# Substitutions in a nanobody modelled against holo-[acyl-carrier-protein] synthase

The target was holo-[acyl-carrier-protein] synthase from Dehalococcoides mccartyi.

Target sequence: MLYTGTDIIEIRRIKAAQARWGKRFLNRIFTPAELSLCKDRLPSLAARFAAKEAVIKALSLPKNQSYSEIETLNLPDGQPSVNLYGQALAKAITLGIKQISVSLSHCREYAIAMVVAQD

Starting nanobody, numbered sequentially along the chain: EVKLVESGGGLVQPGGSLRLSCAASGSISDFFVVGWYRQTPGKQRDLVADIIGEDDIDYGDSVKGRFTISRDNTKNTVYLQMNSLKPEDTAVYYCYGYLGLVLLYWGQGTQVTVSS

Computed backbone of the complex, before any changes:
Amino acid sequence: MLYTGTDIIEIRRIKAAQARWGKRFLNRIFTPAELSLCKDRLPSLAARFAAKEAVIKALSLPKNQSYSEIETLNLPDGQPSVNLYGQALAKAITLGIKQISVSLSHCREYAIAMVVAQD
Amino acid sequence: EVKLVESGGGLVQPGGSLRLSCAASGSISDFFVVGWYRQTPGKQRDLVADIIGEDDIDYGDSVKGRFTISRDNTKNTVYLQMNSLKPEDTAVYYCYGYLGLVLLYWGQGTQVTVSS
Repeated sequence: MLYTGTDIIEIRRIKAAQARWGKRFLNRIFTPAELSLCKDRLPSLAARFAAKEAVIKALSLPKNQSYSEIETLNLPDGQPSVNLYGQALAKAITLGIKQISVSLSHCREYAIAMVVAQD
Repeated sequence: EVKLVESGGGLVQPGGSLRLSCAASGSISDFFVVGWYRQTPGKQRDLVADIIGEDDIDYGDSVKGRFTISRDNTKNTVYLQMNSLKPEDTAVYYCYGYLGLVLLYWGQGTQVTVSS
């Protein structure tokens, strides 16, 4: 069975959240590894925020799901890869998920993520 | 749908105390941030206090040390304890919350008036 999720976000919303709450926002939403990977590049951060939302939709996670339990890093070839922890991981195990695939894209104003999970 | 309703405003003497409450119709644990802003007529809106998550708290400079924000998830309520009130604290106090960085909710506001 395939489980799908997608999310699109205005990059300016990530910029505004960073401007308003700074590291309080960044450390709540992103893992240390995601912050190290993305640095201050807003499109990269926005795409990974969209990936967290896309995974939440694909696995039917609750609205209060911890965002740091859904992490998108890069494989050595540069392809994005999703890691799950905590309650997100527990849900994937319950659903029998064996593989999660993610694709990221952006333009000047928007970032998008698409997730396919397979049991 | 989420709705925020403030209460506890009123008239108080300088040096007095008030406790504001903000009741949410949904779960406040779903919010990225909850908190309080205040506004006097014709002036810009000022941060009073907010909480990100469970315990990441910030205060506006003019209220630091006098005001305490807290939350009770079992009652879906955010509190603002205001001590040592001054005339310059006179304002409409708004509860606010952000769900998913997209959905901004505001309460209707509650008037706090500090005068002798």

All structures and binding effects were predicted from computer-generated interfaces, and none was measured.

## Variant 1: p.Ser29Leu + p.Leu101Lys + p.Val102Arg

In the starting binder, CDR1 Ser29 grazed target Asn64. In CDR3, Leu101 packed against target Ala17, Phe25 and Phe49, and Val102 against target Arg13. The predicted change in binding was a large decrease. No reliable pose emerged. Adding positive charge where CDR3 met a largely nonpolar surface may have been costly in this background.

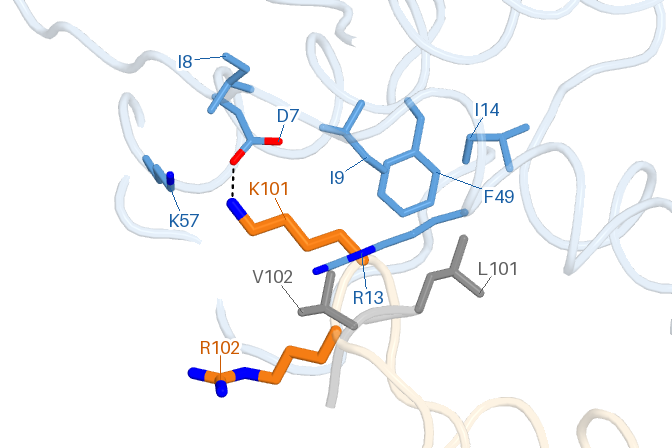
p.Leu101Lys and p.Val102Arg with target Asp7, Arg13, Phe49 and Lys57, showing old side chains in gray, new ones in orange and target residues in blue. Dashes in these pictures mark polar contacts in a single prediction; the text follows the consensus of the predictions, so the two can differ.

## Variant 2: p.Asp30Glu + p.Val33Phe + p.Ile51Val

CDR1 Asp30 lightly touched target Lys63 and Asn64, Val33 rested on target Trp21, and CDR2 Ile51 brushed target Arg24. The binder ended up with worse predicted binding. Its placement was uncertain, so contacts could not explain the loss, although phenylalanine may have crowded the tryptophan.

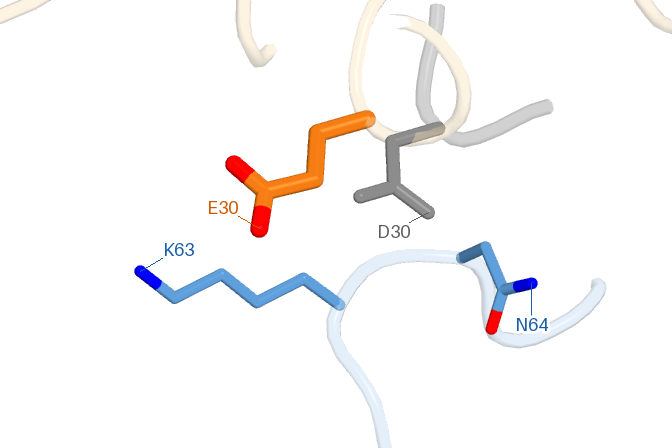
p.Asp30Glu with target Lys63 and Asn64.

## Variant 3: p.Asp56Asn + p.Leu101Lys

CDR2 Asp56 held target Arg24 through a salt bridge, a backbone hydrogen bond and packing, while Leu101 lay against target Ala17, Phe25 and Phe49. On this prediction, the pair would make binding much weaker. There was no dependable pose. Giving up a charge pair and a hydrophobic contact together was plausibly more than the starting interface could absorb.

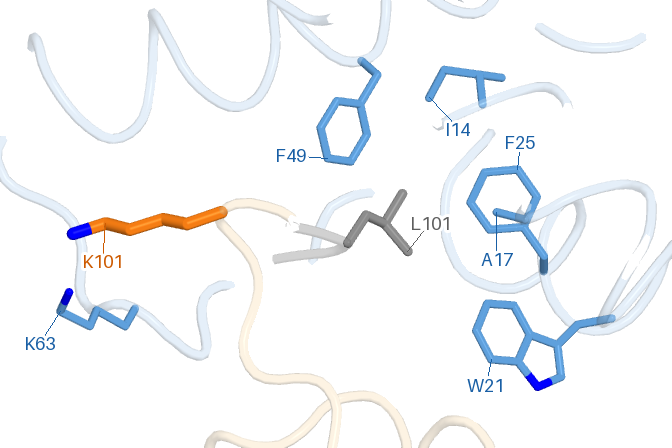
p.Leu101Lys, laid onto the earlier design's pose, with target Ala17, Trp21, Phe25 and Phe49.

## Variant 4: p.Ile52Met + p.Asp56Trp + p.Gly100Tyr

CDR2 Ile52 packed against target Trp21, Arg24 and Arg28, Asp56 paired with target Arg24, and CDR3 Gly100 had no steady partner. The computed effect was a steep fall in binding. The binder could not be placed with confidence. The new aromatic rings may have been hard to accommodate, and tryptophan could not replace the aspartate's charge.

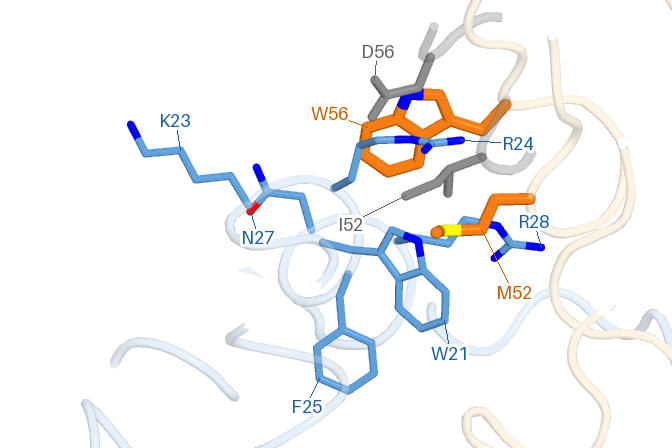
p.Ile52Met and p.Asp56Trp with target Trp21, Arg24 and Arg28.

## Variant 5: p.Ser29Trp + p.Asp56Ser + p.Leu101Gln

Binder Ser29 lay at the edge of target Asn64, Asp56 bridged to target Arg24, and Leu101 covered target Ala17, Phe25 and Phe49. As for this combination, the binder was expected to bind far worse. No convincing pose was found. As in variant 3, the salt bridge and leucine were removed together, which may have left both loops poorly anchored.

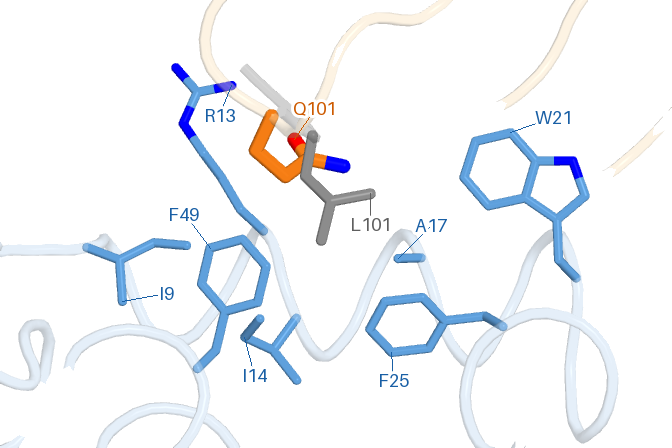
p.Leu101Gln, laid onto the earlier design's pose, with target Ala17, Phe25 and Phe49.

## Variant 6: p.Asp58Lys + p.Gly100Ile + p.Val102Arg

CDR2 Asp58 formed a salt bridge with target Arg24, Gly100 made no lasting contact, and Val102 leaned on target Arg13. On this prediction, the substitutions would make binding stronger, and the variant became the incumbent.

Ile100 packed against target Phe25, Ile29, Phe49 and Tyr67, and Arg102 made a backbone hydrogen bond to target Arg13. Lys58 lay against target Arg24 despite their like charges. Binder Asp55 gained a salt bridge with target Arg28, and Leu101 reached target Ile9 and Arg13. Filling a hydrophobic patch that glycine had left open was the likeliest benefit, though it was not tested alone.

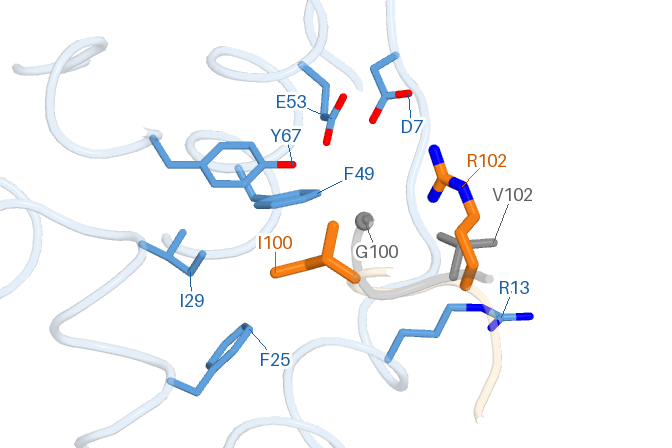
p.Gly100Ile and p.Val102Arg with target Arg13, Phe25, Ile29, Phe49 and Tyr67.

## Variant 7: p.Phe32Leu + p.Asp56Asn

In the incumbent, CDR1 Phe32 packed against target Phe25, Arg28 and Ile29, and Asp56 still paired with target Arg24. The modelled change in binding was a large decrease. No trustworthy pose remained. Shrinking the CDR1 contact while neutralizing the CDR2 charge may have loosened the hold on this helical surface.

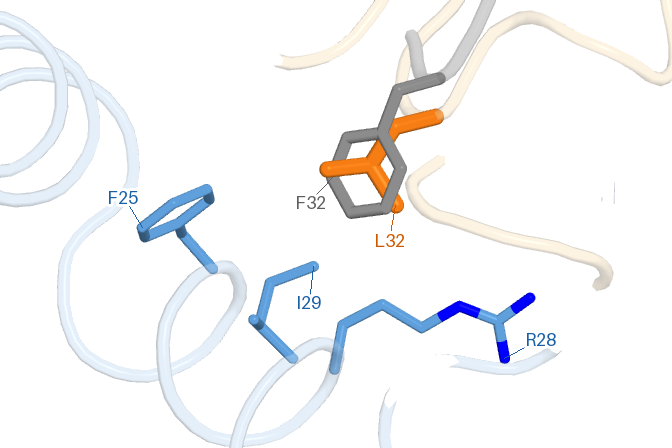
p.Phe32Leu with target Phe25, Arg28 and Ile29.

## Variant 8: p.Asp56Asn + p.Tyr98Phe

Binder Asp56 was salt-bridged to target Arg24, and CDR3 Tyr98 lay against target Trp21. The binder ended up binding worse in the model. Phe98 kept the tryptophan contact, and Asn56 hydrogen-bonded to and packed against target Arg24. However, that salt bridge disappeared, as did the one from binder Asp55 to target Arg28. Weaker charge pairing probably mattered in this background.

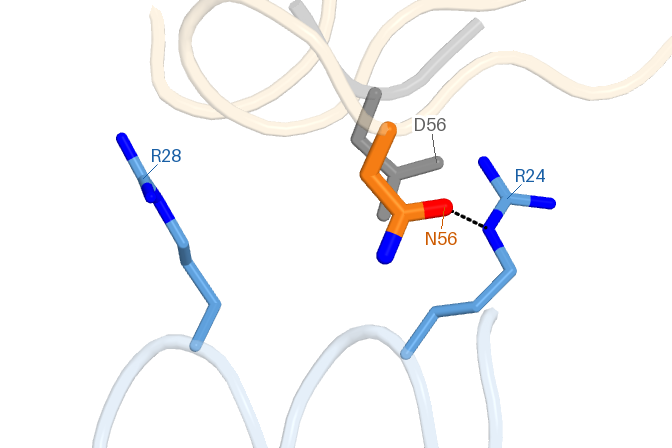
p.Asp56Asn with target Arg24 and Arg28.

## Variant 9: p.Ile52Thr + p.Tyr98Val + p.Arg102Thr

Binder Ile52 and Tyr98 both touched target Trp21, with Ile52 also meeting target Arg24. Arg102 made a backbone hydrogen bond to target Arg13. On this prediction, the set would make binding far weaker. The pose was unresolved, but the smaller side chains at 52 and 98 would likely have left the tryptophan poorly covered.

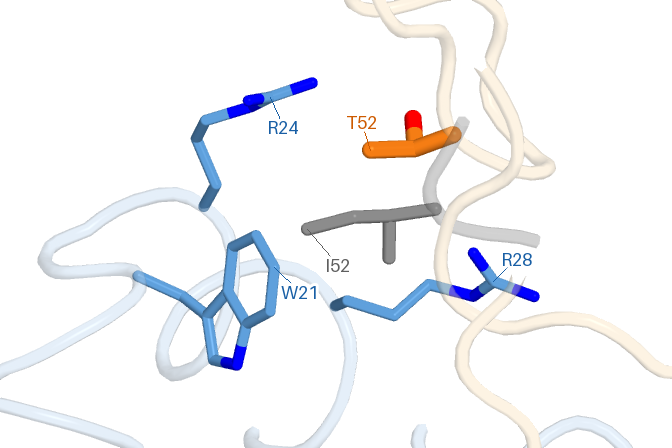
p.Ile52Thr with target Trp21, Arg24 and Arg28.

## Variant 10: p.Tyr98Phe + p.Leu101Lys + p.Leu103Gly

In CDR3, Tyr98 rested on target Trp21, Leu101 packed against target Ile9, Arg13, Ile14, Phe25 and Phe49, and Leu103 skimmed target Arg13. The predicted change in binding was a large increase, making this variant the incumbent.

Lys101 formed a salt bridge with target Asp7 and a hydrogen bond to the backbone of target Ile8, both on a strand. It also made a backbone hydrogen bond to target Arg13 and packed against target Phe49, although it approached the like charge of target Lys57. Phe98 touched target Ala17 and Trp21, while Gly103 stayed peripheral. Binder Asp50 gained a hydrogen bond to target Trp21, and Ile100 lost target Tyr67.

The same lysine had appeared in variants 1 and 3. One possible difference was that Ile100 now covered the hydrophobic patch, freeing position 101 to reach polar partners. Glycine may also have helped the loop adjust.

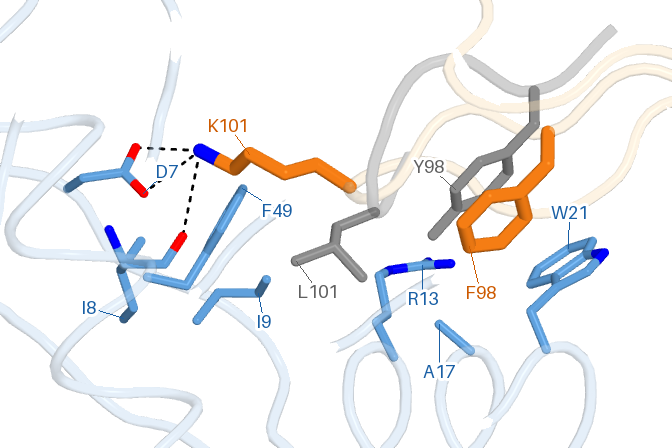
p.Leu101Lys and p.Tyr98Phe with target Asp7, Ile8, Ala17, Trp21 and Phe49.

## Variant 11: p.Phe32Leu + p.Leu104Asp

Binder Phe32 packed against target Phe25, Arg28 and Ile29, and CDR3 Leu104 against target Trp21. With this pair, the binder was predicted to bind better, and both substitutions passed into the incumbent.

Asp104 formed a salt bridge with target Arg20, which binder Tyr96 now also engaged through hydrogen bonding and packing. Leu32 kept target Phe25 and Ile29 but not Arg28, and binder Asp50 lost its bond to target Trp21. Recruiting the arginine probably outweighed these losses, so the leucine may simply have been tolerated here.

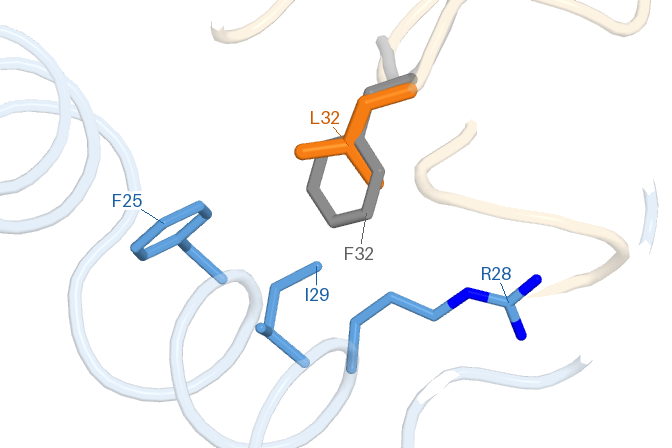
p.Phe32Leu with target Phe25, Arg28 and Ile29.

## Variant 12: p.Tyr96Asp + p.Phe98Val + p.Asp104Ile

Binder Tyr96 hydrogen-bonded to target Arg20 and packed against it and Trp21. Phe98 covered target Ala17 and Trp21, and Asp104 paired with target Arg20. On this prediction, the substitutions would make binding much weaker. Asp96 took over the salt bridge, Ile104 scarcely reached the arginine, and Val98 touched only the tryptophan. Relocating the charge apparently could not compensate for the lost aromatic packing.

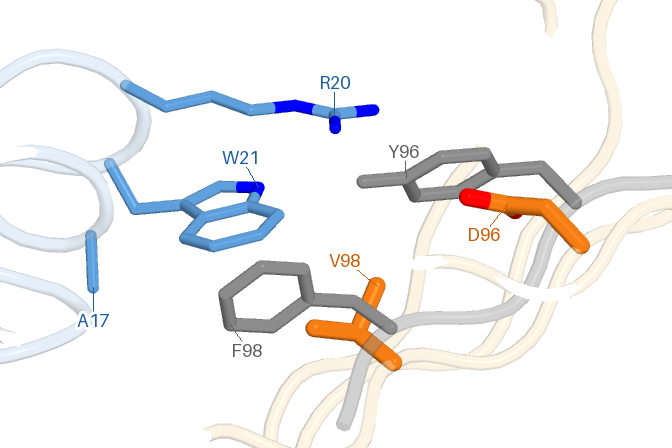
p.Tyr96Asp and p.Phe98Val with target Ala17, Arg20 and Trp21.

## Variant 13: p.Ser29Leu + p.Asp56Asn

Binder Ser29 had no stable contact, while Asp56 engaged target Arg24 by charge, packing and a backbone hydrogen bond. The computed change in binding was negligible, and the incumbent stood. Leu29 grazed target Asn64, and Asn56 held target Arg24 by hydrogen bonding. The strengthened CDR3 interface may have made the salt bridge more dispensable than before.

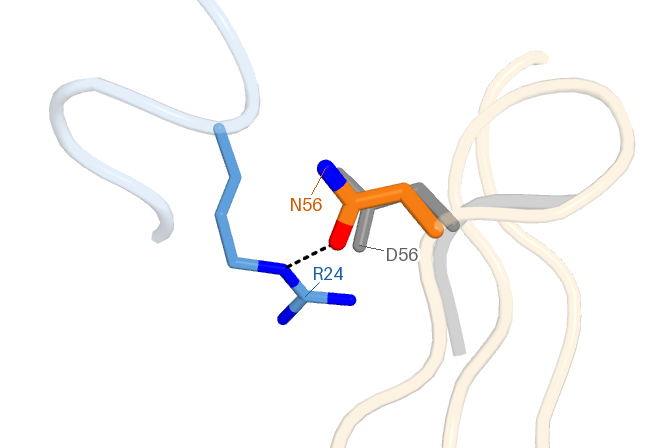
p.Asp56Asn with target Arg24.

## Variant 14: p.Asp30Gly + p.Ile52Leu

Binder Asp30 lay against target Lys63, in a loop, and Ile52 against target Trp21, Arg24 and Arg28. The binder ended up with about the same predicted binding, and neither substitution was kept. Leu52 preserved the isoleucine's partners, as suited a hydrophobic residue of equal size. Gly30 nearly released the lysine and binder Leu32 lost target Ile29, suggesting that these contacts contributed little.

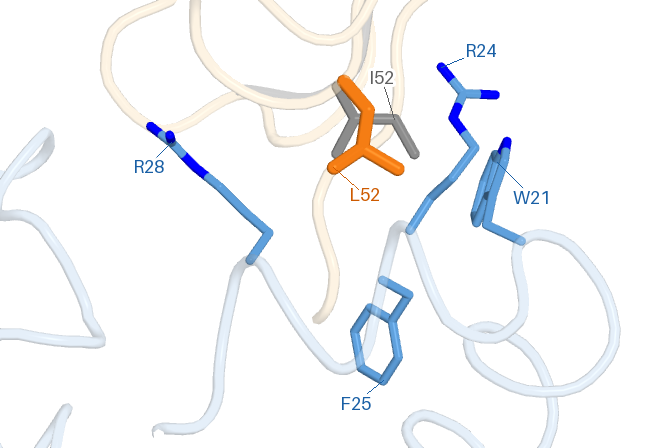
p.Ile52Leu with target Trp21, Arg24 and Arg28.

## Variant 15: p.Ser29Leu + p.Val34Leu + p.Asp56Asn

CDR1 Ser29 and Val34 had no steady target partners, and Asp56 paired with target Arg24. On this prediction, the set would make binding essentially no different, leaving the incumbent in place. Leu29 packed against target Asn64, Asn56 again hydrogen-bonded to target Arg24, and binder Leu32 regained target Arg28. Leu34 stayed out of the interface, and comparison with variant 13 suggested that it was neutral.

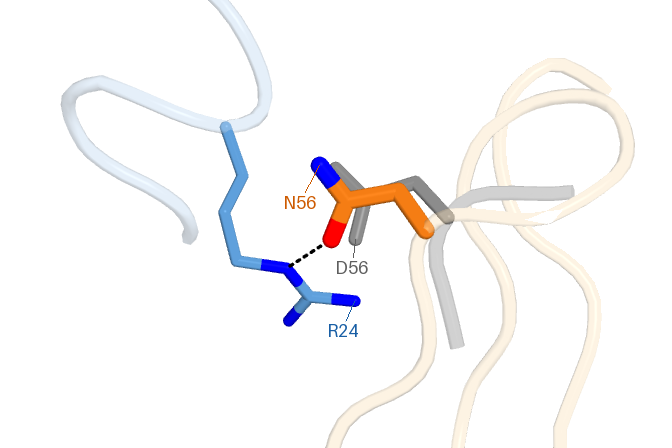
p.Asp56Asn with target Arg24.

## Variant 16: p.Val33Tyr + p.Ile52Trp + p.Tyr96Gly

Binder Val33, Ile52 and Tyr96 all packed against target Trp21. Ile52 also met target Arg24 and Arg28, and Tyr96 bonded to target Arg20. The predicted change in binding was a decrease.

Tyr33 kept the tryptophan contact and hydrogen-bonded to target Arg20, Trp52 added target Phe25, and binder Ser29 bonded to target Asn64. However, Gly96 made no steady contact, and binder Lys58 left target Arg24. Extra bulk elsewhere seemingly did not replace Tyr96.

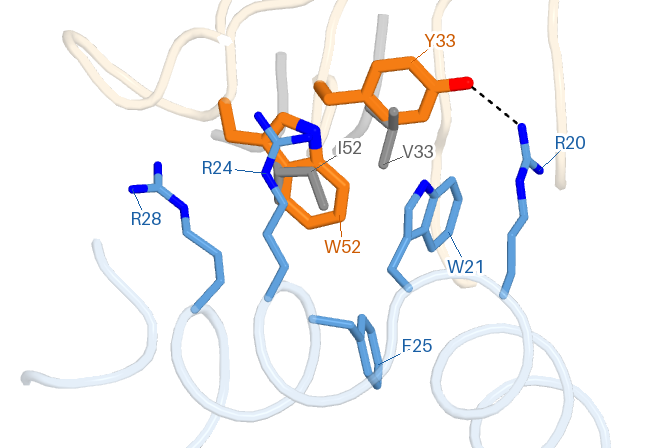
p.Ile52Trp and p.Val33Tyr with target Arg20, Trp21, Arg24, Phe25 and Arg28.

## Variant 17: p.Asp50Ser + p.Gly53Tyr

In CDR2, Asp50 formed a salt bridge with target Arg24, and Gly53 just reached target Arg28. As for this pair, the binder was expected to bind far worse.

Tyr53 packed against target Arg28, Ser66 and Tyr67 and hydrogen-bonded to the backbone of target Gln65, while binder Asp55 regained its bridge to target Arg28. Ser50 hardly touched target Arg24, binder Asp56 stopped packing against it, and framework Tyr37 lost its hydrogen bond to target Arg20. The peripheral gains probably came at the expense of these central arginines, though either substitution could have been responsible.

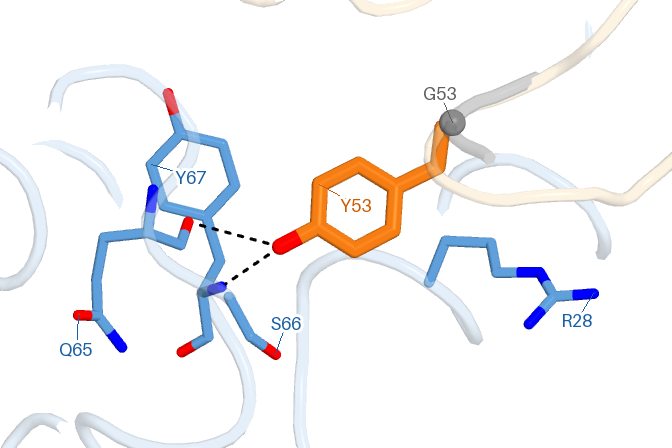
p.Gly53Tyr with target Arg28, Gln65, Ser66 and Tyr67.

## Final design

Variant 11 was the best overall, with a confidently modelled interface and far better predicted binding than the start. It carried p.Phe32Leu + p.Asp58Lys + p.Tyr98Phe + p.Gly100Ile + p.Leu101Lys + p.Val102Arg + p.Leu103Gly + p.Leu104Asp.

Final sequence: EVKLVESGGGLVQPGGSLRLSCAASGSISDFLVVGWYRQTPGKQRDLVADIIGEDDIKYGDSVKGRFTISRDNTKNTVYLQMNSLKPEDTAVYYCYGFLIKRGDYWGQGTQVTVSS

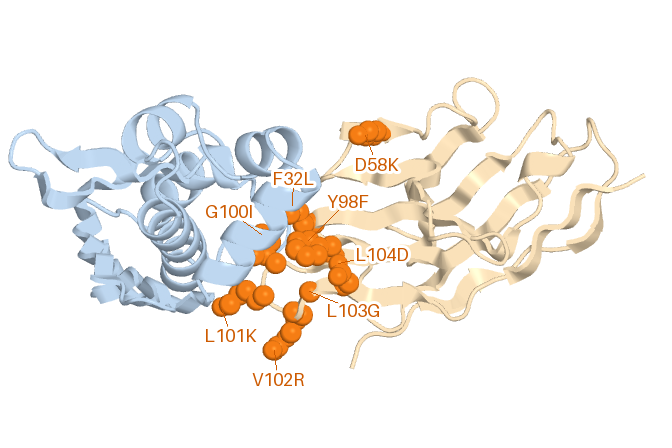
The whole final complex, with the target in pale blue, the binder in pale orange and side chains that differ from the start as orange spheres.

## What the predictions favored

The predictions favored nonpolar cover for the target's helical surface. Binder Ile100 and Leu32 met target Phe25 and Ile29, with Ile100 also reaching Phe49. Target Trp21 was best served by aromatic residues at binder 96 and 98, valine at 33, and isoleucine or leucine at 52.

Around this core, they favored acidic and hydrogen-bonding partners for the target's arginines: binder Asp50 and Asp56 for Arg24, and binder Asp104, Tyr96 and Tyr37 for Arg20. Lysine at binder 101 suited target Asp7 and the Ile8 backbone, but only in designs that also carried Ile100 and the other CDR3 changes. Asparagine at 56 was tolerated only in the most developed interface.

They disfavored sets that shrank the aromatics at 96 or 98, removed Asp50, or put polar residues at 101 without hydrophobic support beside it. Added contacts with the target's Asn64 to Tyr67 stretch brought no evident gain on their own account. Because substitutions were always combined, these preferences remained inferences.